A serine in a loop just ahead of a helix stood out at this site, because the main chain of the antibody's light chain gathered around it. It belonged to our target, a transcription regulator PadR N-terminal domain-containing protein. The structures and binding effects that follow are plausible, but all were computed and none measured.

The target sequence was: MTLNRKFFLGFIRIHILHKASQGEIYGVQMIKELENHGYEVSPGTMYPILHALEREGFLKSRKENVQGKIRKYYRITGKGQKILTESRKKVSELTREIMV

The starting antibody Fv was: VH: EVQLVESGGGLVQPGGSLRLSCAASGFTVSSYRMHWVRQAPGKGLEWVASIDPSDGSTSYADSVKGRFTISADTSKNTAYLQMNSLRAEDTAVYYCARKESELEDFEYQGGFAYWGQGTLVTVSS VL: DIQMTQSPSSLSASVGDRVTITCRASQSELISVAWYQQKPGKAPKLLIYSDTTLQSGVPSRFSGSRSGTDFTLTISSLQPEDFATYYCQQDRLTSGTFGQGTKVEIK

Predicted starting complex, target first:
Amino acid sequence: MTLNRKFFLGFIRIHILHKASQGEIYGVQMIKELENHGYEVSPGTMYPILHALEREGFLKSRKENVQGKIRKYYRITGKGQKILTESRKKVSELTREIMV
Amino acid sequence: EVQLVESGGGLVQPGGSLRLSCAASGFTVSSYRMHWVRQAPGKGLEWVASIDPSDGSTSYADSVKGRFTISADTSKNTAYLQMNSLRAEDTAVYYCARKESELEDFEYQGGFAYWGQGTLVTVSS
Amino acid sequence: DIQMTQSPSSLSASVGDRVTITCRASQSELISVAWYQQKPGKAPKLLIYSDTTLQSGVPSRFSGSRSGTDFTLTISSLQPEDFATYYCQQDRLTSGTFGQGTKVEIK
């Protein structure tokens, strides 16, 4: 895994937790949102990230049949909210140090 | 058994129109995004368009935007590609294609697992 | 759009050779790639998806790998039936960009 990929995966995890704190999310939504910000993200990259966040206890999912398709909705957990809050604090501190 | 069968190819003059069909069996088209991929003679594969029949959302390659329209008729289990203002460079075998699974987790399987046999479109005077 | 550049454009190899085909994405280390085999007069056949996952029914001599934006298809021991053109493809939600192809010829 290259350095650039490691950086972007870190940002993507925080972005996912942020959006999940505002309401349920799903993989298609997150892929489209990142594409709108100029990041090309394949489903084969996104779905493993969501699965890992659930396995780590930061997200919890449910399945729903939406117009004949199975969609997996993720919600943030208490553990996820805690790490998001800590991450926001660290990002804010880093921004002040780097952005002049 | 999943099957995709393209039809409607043929010879057409530049500036003309042609409608391709992709008849699906073994699955319900409303459950999968349907894709068109073309291949000019002796050339590589080029993705053309896709539709999600459940909500009607579409996507097009820049080379065909404004000239081609993808649609679906779920009652006939068929996707269509309406091609207008045809050019010589649109000459190709046109395939329809589908992914194996579009579940939003580890069941997702990228890449086109299912293809039709293709239908030839020739744009020539 | 992201370009998928394949190399080489063609190659000749003998039965039993190890064959390596490379595909480079012009940008984004967040994409995943599928690989296809196509024989003359036939539709493409999916070999690999998500960079490294072998499609059901595909022989284990086929494998995929990635390093950043460089993706590789390997045939560990070329067989006579592996004469074909191979394509990489960026996997996208609603589309997918193909490489220009690599023709593998058996000596």
């Amino acid at each position: 895994m290259t350095l650039n990929r490691k950086f972007f995966l870190g940002f993507i995890r925080i972005h996912i937790l942020h959006k999940a704190s505002q309401g349920e999310i799903y993989g298609v939504q997150m892929i489209k949102e990142l594409e709108n910000h100029g990041y090309e993200v394949s489903p084969g990259t996104m779905y493993p990230i969501l699965h890992a966040l659930e396995r780590e206890g930061f997200l919890k999912s449910r399945k729903e049949n939406v117009q004949g398709k199975i969609r997996k909705y993720y919600r943030i957990t208490g553990k996820g909210q805690k790490i998001l809050t800590e991450s926001r604090k660290k990002v804010s501190e880093l921004t002040r140090e780097i952005m002049v | 058994e999943v099957q995709l069968v393209e039809s409607g190819g043929g010879l057409v003059q530049p500036g003309g129109s042609l409608r391709l069909s992709c008849a699906a069996s073994g699955f319900t088209v409303s459950s999968y995004r349907m894709h068109w991929v073309r291949q000019a003679p002796g050339k590589g594969l080029e993705w053309v368009a896709s539709i999600d029949p459940s909500d009607g959302s579409t996507s097009y390659a820049d080379s065909v935007k404004g000239r081609f329209t993808i649609s679906a008729d779920t009652s006939k289990n068929t996707a269509y590609l309406q091609m207008n203002s045809l050019r010589a460079e649109d000459t190709a075998v046109y395939y329809c294609a589908r992914k194996e699974s579009e579940l939003e987790d580890f069941e997702y399987q990228g890449g086109f697992a299912y293809w039709g046999q293709g239908t030839l479109v020739t744009v020539s005077s | 759009d992201i370009q998928m550049t394949q190399s080489p454009s063609s190659l000749s190899a003998s039965v039993g050779d190890r064959v390596t085909i490379t595909c480079r994405a012009s940008q984004s280390e967040l994409i995943s790639v599928a690989w296809y085999q196509q024989k003359p007069g036939k539709a493409p056949k999916l070999l690999i998806y998500s960079d490294t996952t072998l499609q059901s029914g595909v022989p284990s001599r086929f494998s995929g790998s990635r390093s950043g934006t460089d993706f590789t298809l390997t045939i560990s021991s070329l067989q006579p039936e592996d004469f074909a053109t191979y394509y990489c493809q960026q996997d996208r939600l609603t589309s997918g960009t193909f490489g220009q192809g690599t023709k593998v010829e058996i000596k």

Numbering runs sequentially along each chain. Antibody residues are marked heavy or light, and all others are the target's.

That serine was Ser42, hydrogen-bonded to the backbone of light Leu30, Ser32 and Asp91. Nearby, light Leu30 and Leu93 rested on largely hydrophobic patches, and light Arg92 paired with Glu35 and Glu40. The heavy chain offered carboxylates to Lys63, Lys69 and Arg71.

The first variant, heavy L103R with light S32N, was a better predicted binder than the start. Light Asn32 kept the backbone bond to Ser42, and its longer amide side chain added hydrogen bonding to Thr45. Heavy Leu103 had only grazed the target, whereas arginine lay against Ile70, though near the like charge of Lys63. The new bonding may explain the gain, but neither mutation was tested alone. Both entered the running best.

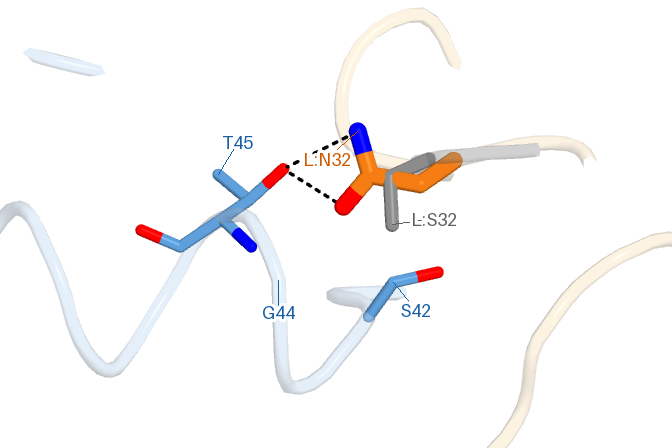
Light S32N beside Ser42, Gly44 and Thr45, with the old side chain gray, the new one orange and target residues blue. Dashes in these pictures mark polar contacts in a single prediction; the text counts only contacts that most of the models share.

Heavy D52L and E104Y with light I31T scored far below the running best. Heavy Leu52 gave up the salt bridge to Lys69, and heavy Tyr104 kept contact with Tyr47 but lost Val28 and the bridge to Arg71. Light Thr31 traded packing on Glu40 for a hydrogen bond to Ser42. Removing acids from a basic surface was probably costly.

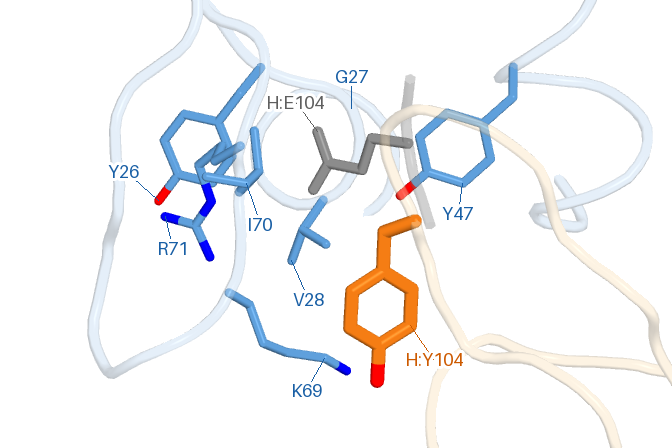
Heavy E104Y with Val28, Tyr47 and Arg71.

Heavy E102D and F106D with light T52D were predicted to improve binding. Heavy Glu102 had no stable partner in the running best, but the shorter aspartate paired with Lys69. Heavy Asp106 hydrogen-bonded to His51, which phenylalanine had only brushed. Light position 52 made no lasting contact either way. Acids seemed to suit this face, and all three mutations were carried forward.

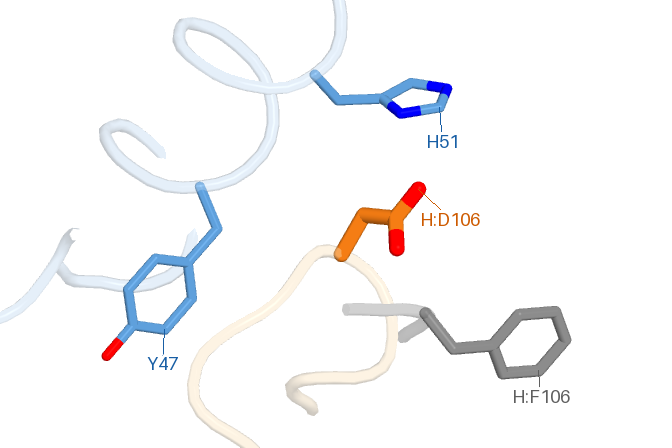
Heavy F106D with Tyr47 and His51.

Heavy E104I with D105T made a poorer predicted binder. Heavy Glu104 had lain on Val28, bridged to Arg71 and bonded backbone to backbone with Ile70; isoleucine merely skimmed Ile70. Heavy Thr105 still met Lys72, but without a complementary charge. The bridge from heavy Asp102 to Lys69 also disappeared.

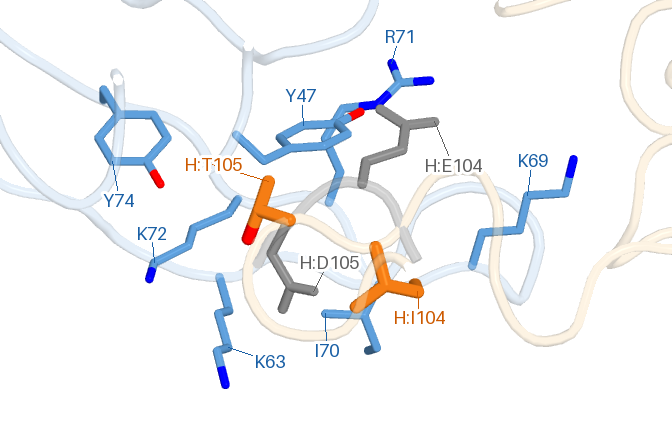
Heavy E104I and D105T with Ile70, Arg71 and Lys72.

Heavy D102H with light S28K and E29Q was computed to be unfavorable. Light Lys28 formed a salt bridge with Glu40, replacing serine's bond to that residue's backbone, but heavy His102 let go of Lys69. Light Gln29 gained packing on Phe8 while losing its side-chain bond to the backbone of Arg5. The new ion pair apparently could not cover these losses.

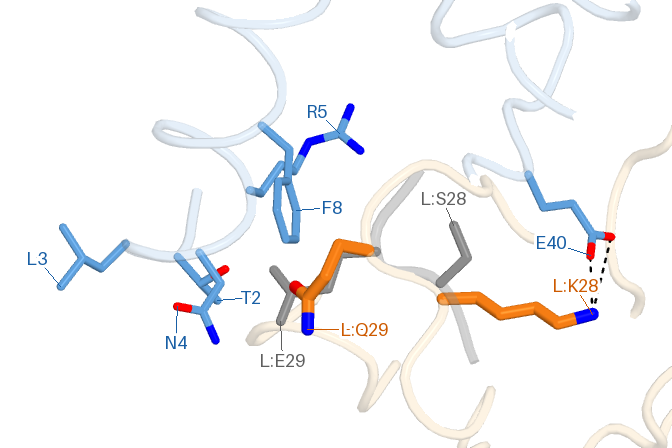
Light E29Q and S28K with Arg5, Phe8 and Glu40.

Light N32D with D91L was predicted to impair binding severely. Light Asp32 bonded to Ser42 and Gly44 but no longer to Thr45, perhaps because a carboxylate cannot donate hydrogen bonds as an amide does. Light Leu91 lost the backbone bond to Ser42, suggesting that the side chain there helped position the loop.

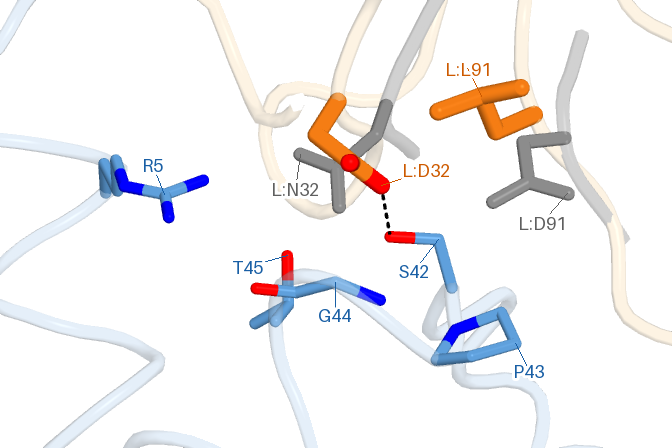
Light N32D and D91L with Ser42, Gly44 and Thr45.

Heavy S31N and D105K with light I31T gave a much poorer predicted binder. Heavy Asn31 lost serine's bond to the Gly68 backbone, and light Thr31 held Glu40 but not Val41. Heavy Lys105 left Lys72, as one might expect when an acid facing a lysine becomes positive itself.

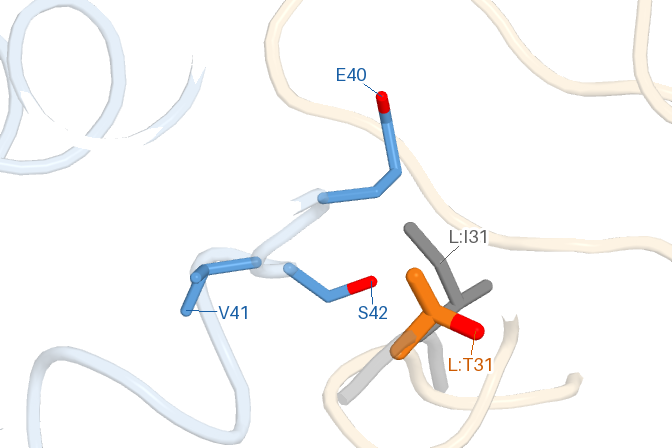
Light I31T with Glu40, Val41 and Ser42.

Heavy R103Y with light Q27D scored below the running best. Heavy Tyr103 removed the like charge near Lys63, lay against Lys69 and Ile70, and bonded to the Ile70 backbone. Light position 27 stayed peripheral. Those local changes did not explain the decline, but the neighbors may have: heavy Asp102 lost Lys69, and heavy Ser31 lost Gly68.

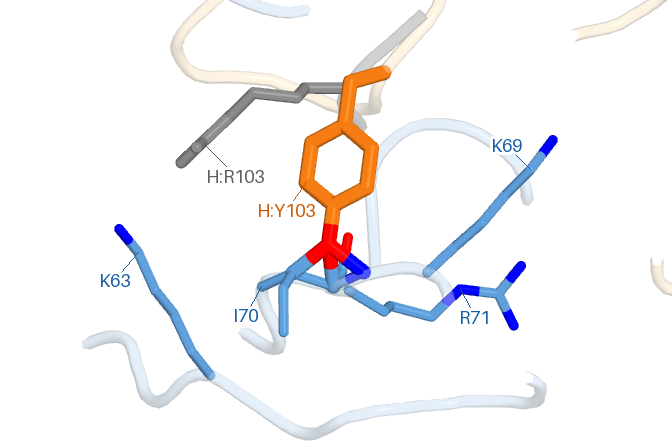
Heavy R103Y with Lys63, Lys69 and Ile70.

Light N32Y with D91Y was computed to be strongly unfavorable. The complex could not be modelled reliably, so there were no new contacts to read. Both original residues had bonded to Ser42, and aromatic rings may have been too bulky for so close an approach.

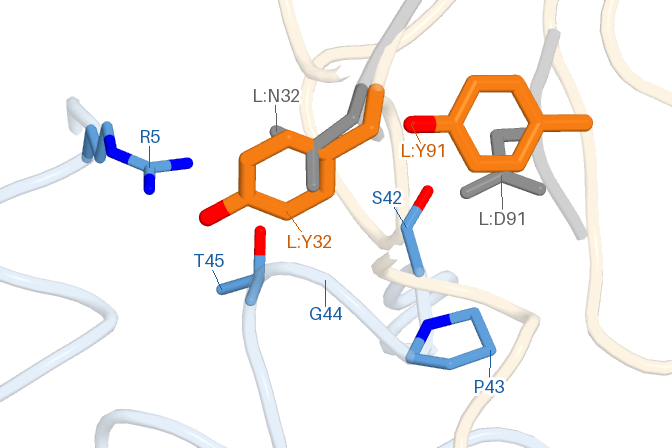
Light N32Y and D91Y laid onto the earlier design's pose, near Ser42 and Thr45.

Heavy D52Y with D105F was predicted to impair binding greatly. Heavy Tyr52 still touched and hydrogen-bonded to Lys69, and heavy Phe105 leaned on Lys72. Contact survived while negative charge did not, which suggested that these lysines preferred carboxylates to rings.

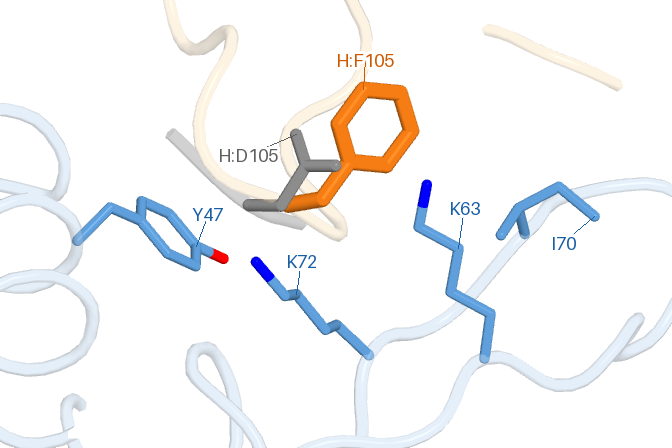
Heavy D105F with Lys63, Ile70 and Lys72.

Light I31L, R92G and L93Y together scored far below the running best. Light Leu31 preserved the contacts with Glu40 and Val41, but light Gly92 forfeited the salt bridges to Glu35 and Glu40. Light Tyr93 retained Val28 and Pro43 while losing the target's Ile31 and Lys32. New heavy-chain bridges to Lys63 and Lys72 evidently did not compensate.

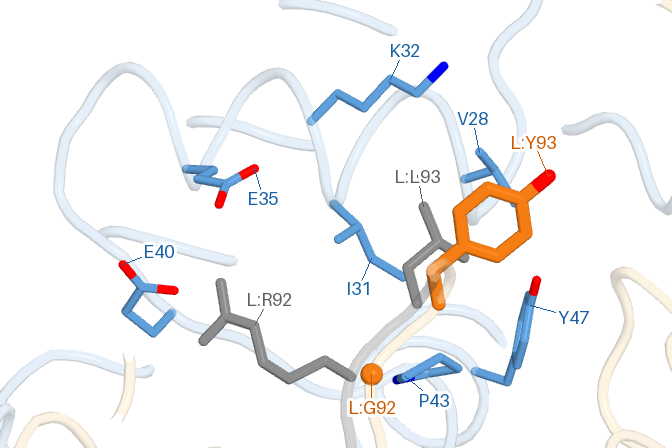
Light L93Y and R92G with the target's Val28, Ile31, Glu35 and Glu40.

Light N32Y with R92H was a far poorer predicted binder. No trustworthy binding arrangement emerged. Tyrosine displaced the amide that had bonded to Thr45, and histidine, shorter and mostly neutral, was an unlikely substitute for arginine beside Glu35 and Glu40. Light N32Y had now appeared in two unresolved complexes, though never alone.

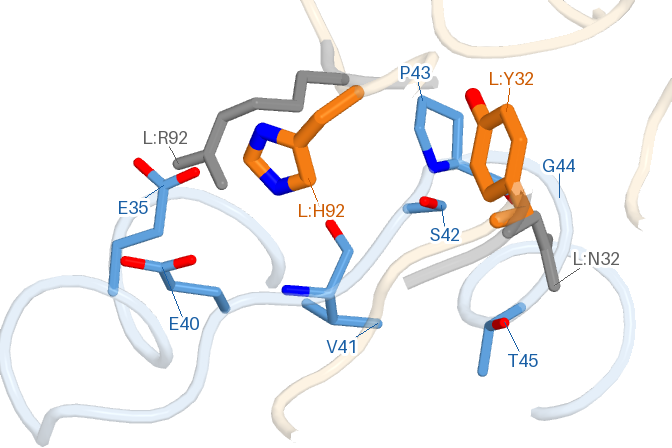
Light N32Y and R92H laid onto the earlier design's pose, near Glu35, Glu40, Ser42 and Thr45.

Heavy S31Q and E104Y with light D91T were computed to be highly unfavorable. Here too the placement of the antibody was uncertain. The replaced residues had engaged Gly68, Arg71 and Ser42, respectively, so both chains may have lost their footing at once.

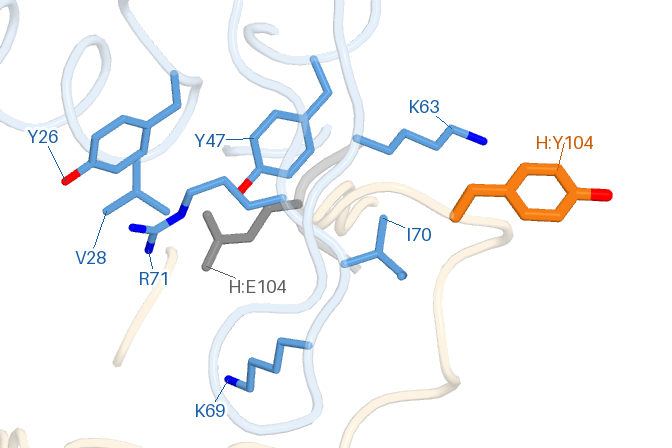
Heavy E104Y laid onto the earlier design's pose, near Val28, Tyr47 and Arg71.

Heavy Y32F with light S28N left predicted binding about the same. Heavy Phe32 brushed Lys69 just as tyrosine had, and light Asn28 kept the bond to the Glu40 backbone. These conservative changes seemed tolerated, even though heavy Asp102 lost its bridge and heavy Ser31 its bond to Gly68. The running best stood.

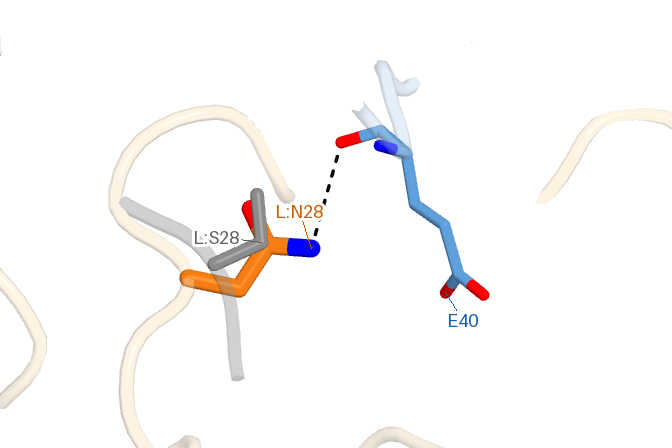
Light S28N with Glu40.

Heavy S31Q with light I31L and L93N was predicted to impair binding. Heavy Gln31 still bonded to Gly68, and light Leu31 kept its contacts and added Ser42. The clearest loss was at light Asn93, which touched the target's Ile31 but no longer Val28, Lys32 or Pro43. A polar amide was probably a poor match for that greasy patch.

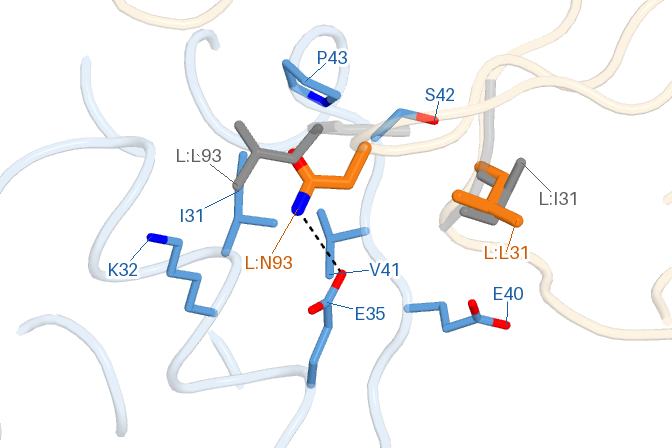
Light L93N and I31L with the target's Ile31, Lys32, Glu40 and Pro43.

Heavy S31T with R103V scored above the running best. Heavy Thr31 lost the bond to Gly68. Heavy Val103 left Ile70 and the like charge of Lys63, settled on Val28 and bonded through its backbone to Tyr47, while heavy Asp106 gained contact with Tyr47. A compact, neutral side chain may have let the loop seat better, although its effect was not isolated. Both mutations were kept.

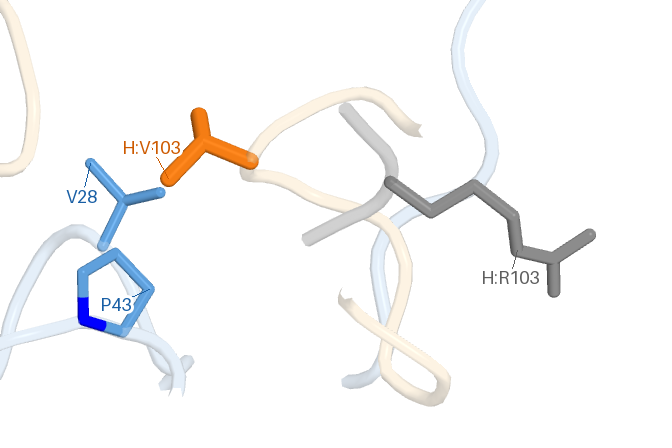
Heavy R103V with Val28 and Pro43, the old binder laid onto the new pose.

Heavy D102E with light S28G and E29D was a poorer predicted binder. The longer heavy Glu102 lost the bridge to Lys69, and light Gly28 released Glu40. The shorter light Asp29 kept Phe8 and its backbone bond to Arg5 but no longer reached Thr2 or Asn4. Both acids retained their charge, so side-chain length may have mattered too.

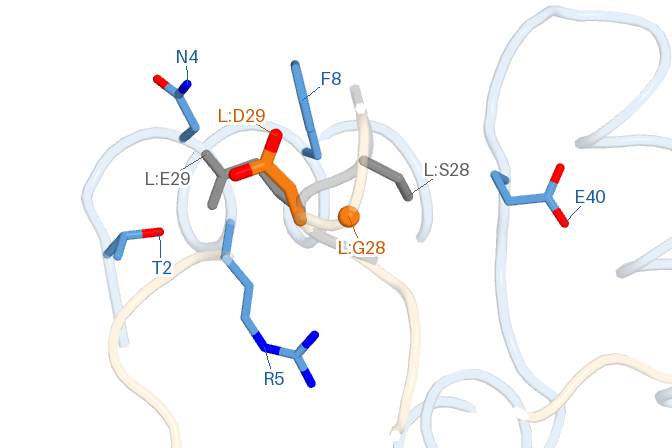
Light E29D and S28G with Thr2, Asn4, Arg5, Phe8 and Glu40.

The best design overall therefore carried heavy S31T, E102D, L103V and F106D with light S32N and T52D. It was a far better predicted binder than the start, with a confidently modelled interface.

Its sequence was: VH: EVQLVESGGGLVQPGGSLRLSCAASGFTVSTYRMHWVRQAPGKGLEWVASIDPSDGSTSYADSVKGRFTISADTSKNTAYLQMNSLRAEDTAVYYCARKESDVEDDEYQGGFAYWGQGTLVTVSS VL: DIQMTQSPSSLSASVGDRVTITCRASQSELINVAWYQQKPGKAPKLLIYSDDTLQSGVPSRFSGSRSGTDFTLTISSLQPEDFATYYCQQDRLTSGTFGQGTKVEIK

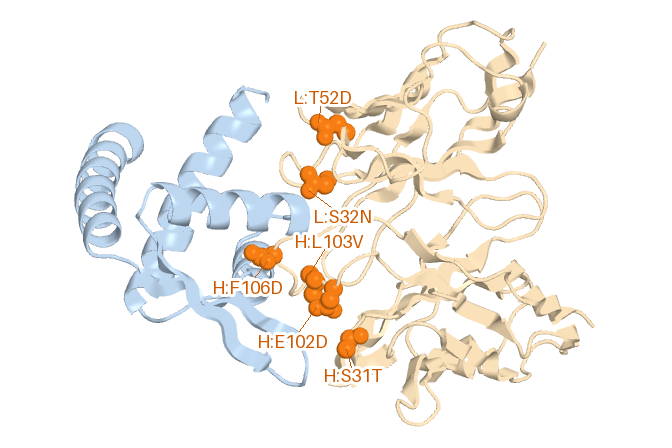
The final complex, with the target pale blue, the binder pale orange and side chains that differ from the start as orange spheres.

So what did this target want? Mutations always came in groups, so each preference is an inference. On the heavy chain, the predictions favored acids facing the basic strand: Asp52 and Asp102 for Lys69, Glu104 for Arg71, and Asp106 for Lys72 and His51. They also favored keeping heavy Asp105 and placing a compact hydrophobe at heavy 103, against Val28.

On the light chain, they favored Asn32 and Asp91 around Ser42 and Thr45, Arg92 opposite Glu40, Glu29 reaching the N-terminal residues, and aliphatic side chains at 31 and 93. Light Leu30, on Phe8, Leu9 and Ile12, and heavy Tyr108, on Pro43 and Tyr47, were prominent contacts but were never varied. The predictions argued against neutralizing or reversing the heavy-chain acids, crowding Ser42 with aromatic rings, and giving up light Arg92 or Leu93.